# Nanobody recognition of a bacterial nucleoid-associated protein

The target is the bacterial nucleoid-associated protein ACD_44C00315G0010.

Target sequence: MADMSNLMKQAQAMQGKLQEIQKQIENLNVTGIAGAGSVKIEITGRHKAKKVEIDDSLLTNKPVLEELICAAFDDAVSKIEKASQDHLRLLTSDFSPDKDK

Starting nanobody, numbered sequentially along its chain: QVQLVESGGGLVQAGGSLRLSCAASGITSRIKDMGWYRQAPGKERELVAGIFIGSGRTYYADSVKGRFTISRDNAKNTVYLQMNSLKPEDTAVYYCAADLYYYEGSSYWGQGTQVTVSS

This is the structural model for those sequences.
Amino acid sequence: MADMSNLMKQAQAMQGKLQEIQKQIENLNVTGIAGAGSVKIEITGRHKAKKVEIDDSLLTNKPVLEELICAAFDDAVSKIEKASQDHLRLLTSDFSPDKDK
Amino acid sequence: QVQLVESGGGLVQAGGSLRLSCAASGITSRIKDMGWYRQAPGKERELVAGIFIGSGRTYYADSVKGRFTISRDNAKNTVYLQMNSLKPEDTAVYYCAADLYYYEGSSYWGQGTQVTVSS
């Protein structure tokens, strides 16, 4: 009974942390880049676009601009995915039952 | 980590040619694109040319299109900038830069190589 009660408390703490982590991820702002910053796209953790910056030299090369936009957006999304993995990894480290045992 | 080393800069007369090299080392399998950027005294750094490593598609600033050619050698992880019909306006420090897949930091930059075009 004490062991079951401790497991339930640990599960409830993890659920609370998951909700907090999800909120933190949704509130993230990341900037994806391509072409060493010649295209920058800022998105939120909810994948809302907030800002786009484009180097003027690209404005006359539409196919390359389109490719760099796609690359910058993919970069932004990958940053959010990495942050999600890192937040979840920290959560499982905090509640791991295999710590020193 | 990626390290970028530029070479090939120097002094050349107007109308002449130079070839810049940028050798990449480190975690080069994750390089997404590489490019050349330049900064003249008192000016902002600007894009010159770039290449996507996967597709090989290239892109150029209008000021160099038709005169400069970016290319790469996958076997050596090296990117080249062939600069033809050089003008005094091309005088600048030329930097190589790379972006990596799944990297949250800034772009990687080389130390730069000076190109000086005399009239």

All structures here are computer models, and all effects on binding are predicted from them rather than measured.

## Step 1: Y59T and D99H

The binder's Y59, in CDR2, rests against target V64 and L68. Its D99, in CDR3, touches target I33 and hydrogen-bonds to the backbone of G35 and A36. Replacing them with threonine and histidine is predicted to be very damaging, so the starting design stays. The variant has no reliable pose, but shrinking a hydrophobic contact while removing a carboxylate could undermine two anchors at once.

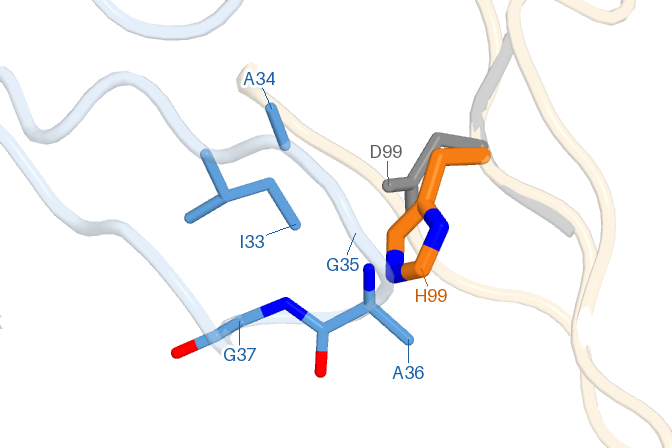
D99H overlaid on the earlier pose near target I33 to G37, with the old side chain gray, the new one orange and target residues blue. In every panel, a dashed line is a polar contact in that particular model; the text counts only contacts that most of the models share.

## Step 2: R30L and Y101K

Neither R30 in CDR1 nor Y101 in CDR3 keeps a consistent contact with the target. With leucine and lysine in their places, the variant ranks better and becomes the best design so far. The new residues also lack stable contacts. Elsewhere, binder S107 gains a hydrogen bond to the backbone of target G37, while binder L47 and D62 release target L58 and T60. These shifts do not clearly explain the gain.

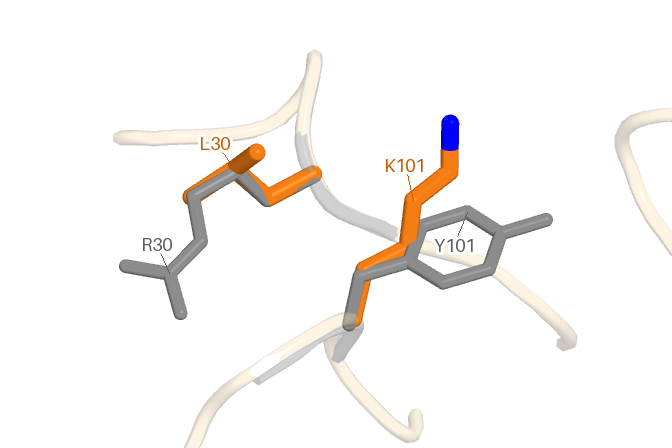
R30L and Y101K, with the old binder overlaid on the new pose.

## Step 3: R57K and S106G

In CDR2, R57 lies against target E67 and forms a salt bridge with it; in CDR3, S106 has no regular target partner. The replacements are together predicted to boost binding, and both are carried forward. K57 preserves the packing and the ion pair, while G106 grazes target I33. Glycine may help the loop settle, but its effect cannot be separated from lysine's.

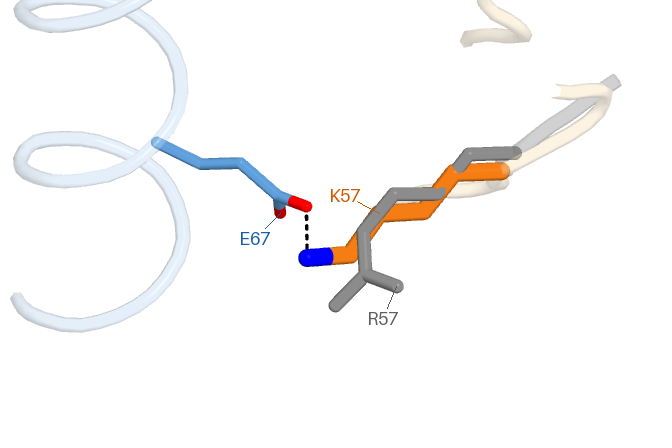
R57K beside target E67.

## Step 4: K32R and F52R

K32 in CDR1 hydrogen-bonds to the backbone of target I33 and touches D75, while F52 in CDR2 covers helical target residues E67 and A71. Arginine at both positions gives a poorer predicted binder, which is set aside. R32 keeps its contacts and adds a salt bridge to D75. R52 retains only A71, although binder Y59 now reaches E67. The extra ion pair may not repay the loss of an aromatic face.

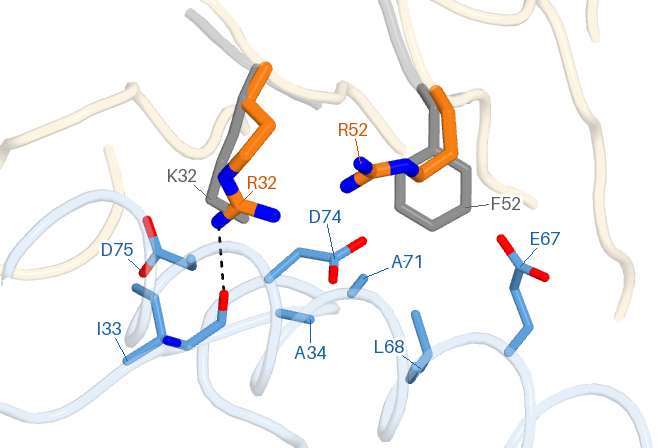
K32R and F52R among target I33, E67, A71 and D75.

## Step 5: K57P and Y102E

Binder K57 pairs with target E67, and Y102 in CDR3 leans on target S78 and K82. This double replacement ranks far worse and is dropped. No dependable model of the complex emerges. Proline cannot form the salt bridge and may distort CDR2, while glutamate lacks the broad packing surface of tyrosine.

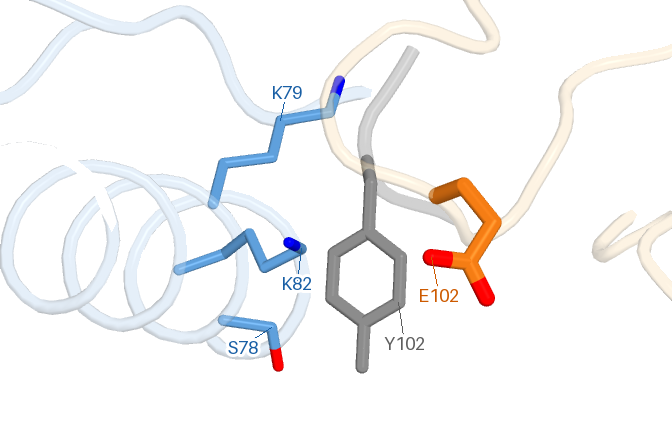
Y102E near target S78, K79 and K82.

## Step 6: Y103Q

Y103 in CDR3 uses its backbone to hydrogen-bond with target K79. Glutamine is predicted to diminish binding, so tyrosine stays. The hydrogen bond survives, but the binder's neighbouring E104 no longer nestles against K79. The ring may therefore help to shape the loop.

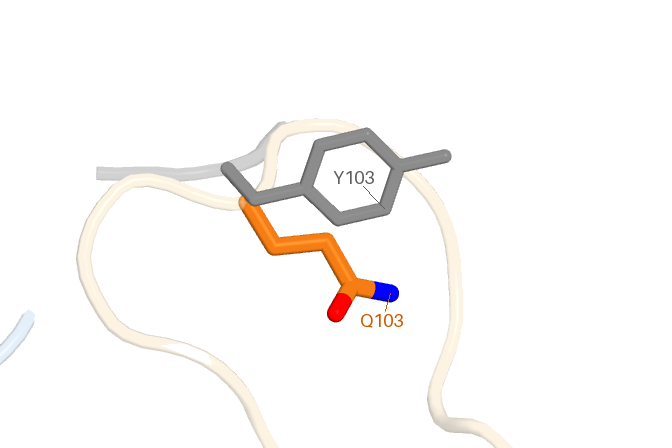
Y103Q in the binder.

## Step 7: Y102F and S107R

Within CDR3, Y102 meets target S78 and K82, and S107 sits against target A36. Phenylalanine and arginine together are predicted to be very harmful and are not kept. The variant cannot be placed with confidence. Arginine may crowd the target loop around A36, although the missing tyrosine hydroxyl could also matter.

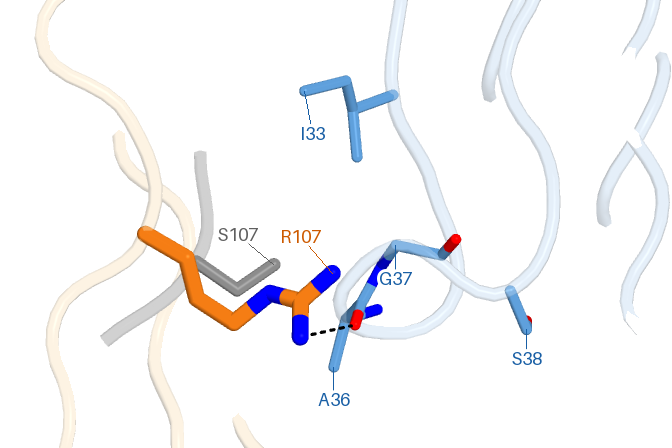
S107R near target I33, A36, G37 and S38.

## Step 8: F52V

Binder F52, which spans target E67 and A71, is changed alone to valine. The result is a much poorer predicted binder, and phenylalanine remains. V52 reaches only E67, and binder Y103 and E104 lose their hydrogen bond and packing, respectively, with target K79. The short, branched side chain probably covers too little of the helix, unsettling CDR3 as well.

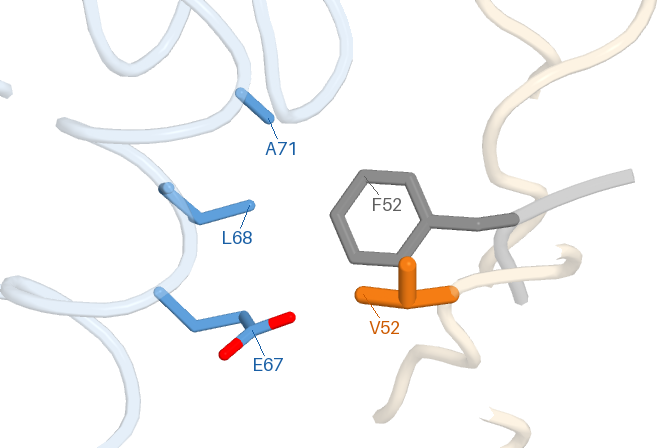
F52V facing target E67, L68 and A71.

## Step 9: F52L and S107D

Leucine replaces binder F52, the partner of target E67 and A71, and aspartate replaces binder S107 beside target A36. The pair ranks far worse than the best design so far and is discarded. L52 holds only A71. D107 still touches A36, and binder D99 gains contacts with A36 and the G37 backbone, but framework W109 loses A36. Reduced helix coverage and a second acid near D99 are both plausible costs.

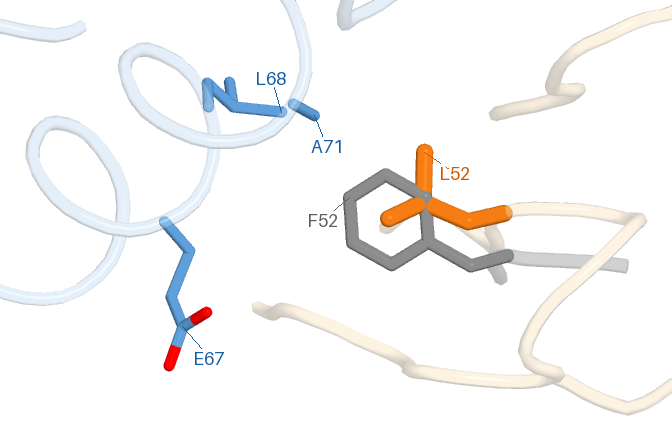
F52L facing target E67, L68 and A71.

## Step 10: K57R and S107G

The binder's K57 forms the ion pair with target E67, and its S107 contacts target A36. These replacements are predicted to diminish binding sharply, and neither is adopted. R57 maintains the E67 interactions, but G107 has no lasting contact. Binder L47 regains target L58, while binder D99 and E104 lose their packing against target I33 and K79. Glycine here may loosen CDR3, though arginine could share the cost.

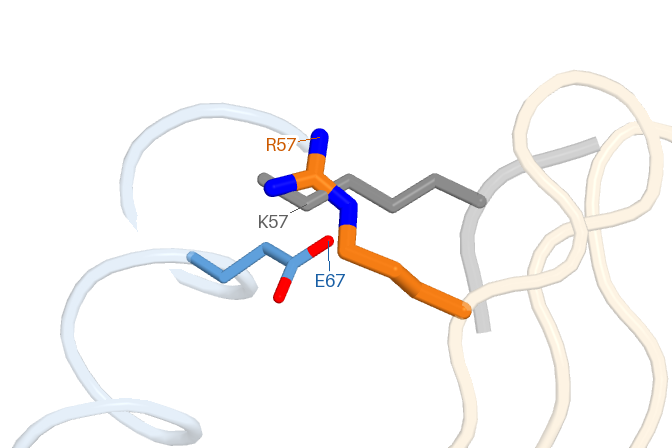
K57R beside target E67.

## Step 11: D33L and D99E

D33 in CDR1 only brushes target A34 and G35, whereas binder D99 touches target I33 and hydrogen-bonds to the G35 and A36 backbone. Leucine and glutamate are predicted to be severely damaging, so both aspartates stay. There is no trustworthy pose to inspect. Leucine's side chain cannot hydrogen-bond, and the longer acid at 99 may overshoot its partners.

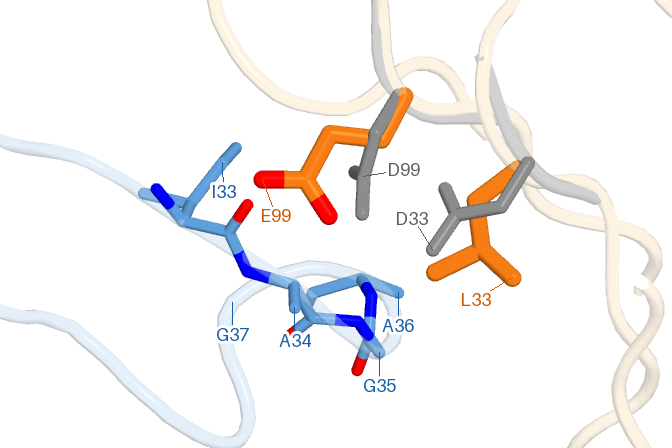
D33L and D99E overlaid on the earlier pose near target I33 to G37.

## Step 12: K57R and Y59W

In CDR2, K57 engages target E67, and Y59 covers target V64 and L68. With both enlarged, the design ranks worse and is not retained. W59 reaches the same hydrophobic pair, while R57 keeps the salt bridge but loses its close packing with E67. The bulkier ring gains no partner and may displace the nearby arginine.

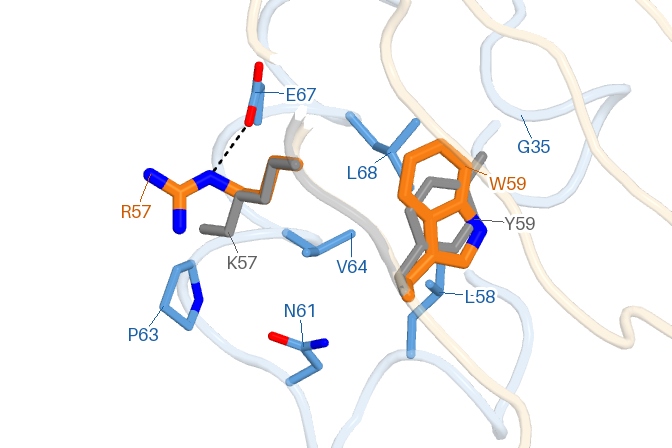
K57R and Y59W near target V64, E67 and L68, with the old binder overlaid on the new pose.

## Step 13: Y59I and D99I

Isoleucine replaces both binder Y59, which lies over target V64 and L68, and binder D99, which holds target I33, G35 and A36. The combination is predicted to be highly harmful and is rejected. Its pose is uncertain. A hydrocarbon at 99 cannot accept hydrogen bonds, a likely penalty, though the ring at 59 is lost too.

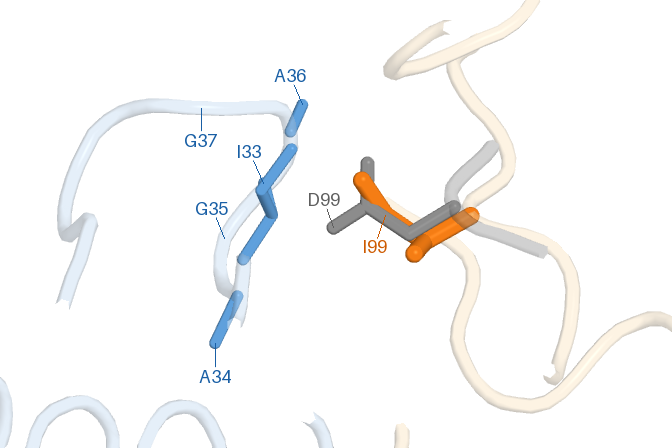
D99I near target I33 to G37.

## Step 14: Y102S

The ring of binder Y102 lies along target S78 and K82. Serine makes a poorer predicted binder, leaving the best design so far unchanged. S102 merely skims target K79. Binder Y103 now settles against target K79, K82 and A83 but gives up its backbone hydrogen bond, and binder F52 and E104 lose packing with target E67 and K79. The neighbouring tyrosine seems to compensate only in part.

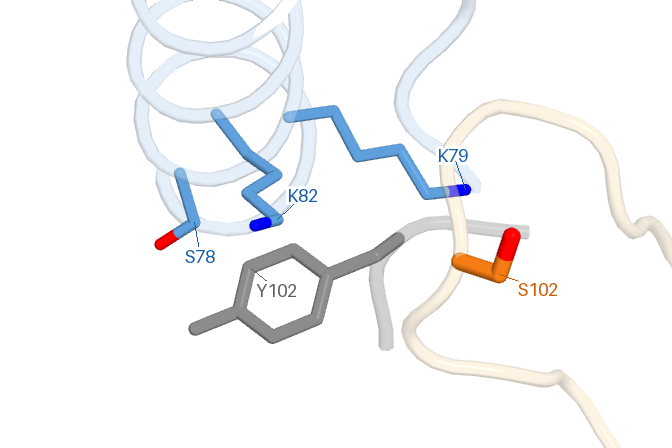
Y102S near target S78, K79 and K82.

## Step 15: Y59N and E104G

Binder Y59 contacts target V64 and L68, while E104 in CDR3 touches target V30 and K79, forming a salt bridge with the latter. The replacements are predicted to be damaging and are left behind. N59 reaches only V64, and G104 makes no persistent contact. Either the reduced hydrophobic cover or the loss of glutamate's interactions could be responsible.

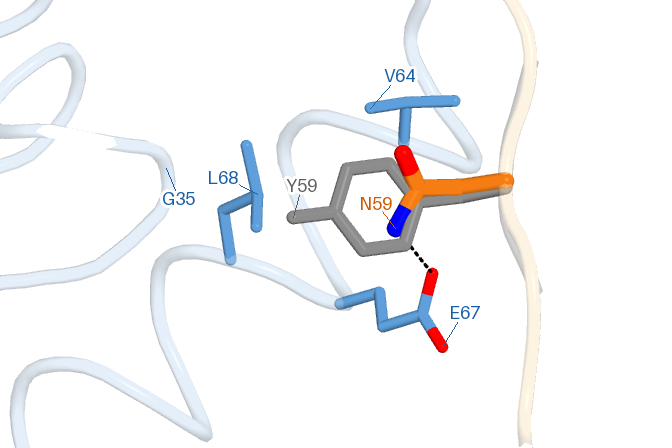
Y59N near target V64, E67 and L68.

## Step 16: D33E

Binder D33 makes only glancing contact with target A34 and G35. Lengthening it to glutamate is predicted to be advantageous, and the replacement is kept. E33 fits against A34 and hydrogen-bonds to the G35 backbone, while binder D99 gives up its own bond to G35. The extra methylene apparently brings the same charge within better reach of the target loop.

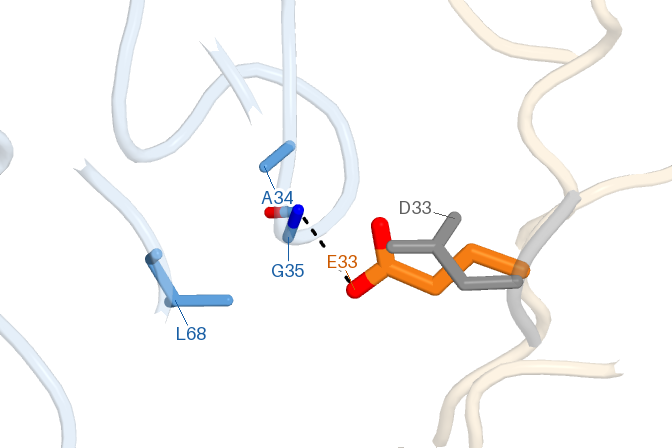
D33E near target A34, G35 and L68.

## The design with R30L, D33E, R57K, Y101K and S106G

The best design overall ranks far better than the starting nanobody, and its interface is modelled with confidence.

Final sequence: QVQLVESGGGLVQAGGSLRLSCAASGITSLIKEMGWYRQAPGKERELVAGIFIGSGKTYYADSVKGRFTISRDNAKNTVYLQMNSLKPEDTAVYYCAADLKYYEGGSYWGQGTQVTVSS

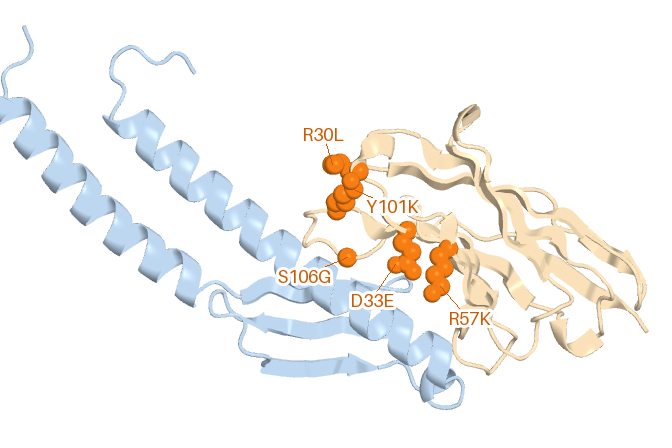
The whole final complex, with the target pale blue, the binder pale orange and side chains that differ from the start as orange spheres.

## What this target wants from a binder

Along target I33 to A36, the predictions favor side chains that hydrogen-bond to exposed backbone: binder K32, E33, Y37 and D99. Reach matters, since glutamate outranks aspartate at 33. The binder's small S107 and framework W109 complete the packing around A36.

On the target's helical surface, the predictions favor aromatic cover: binder F52 over E67 and A71, Y59 over V64 and L68, and Y102 over S78 and K82, with Y103 beside it. Single replacements support the rings at 52, 102 and 103, whereas the evidence for 59 comes only from pairs. Complementary charges accompany these rings, with binder K57 at target E67 and binder E104 near target K79.

The clearest thing to avoid is trading those rings for smaller side chains. Every variant that replaces binder D99 or S107 also ranks far worse, although each carries a second replacement. Even an added salt bridge need not improve predicted binding when aromatic packing is lost in the same step.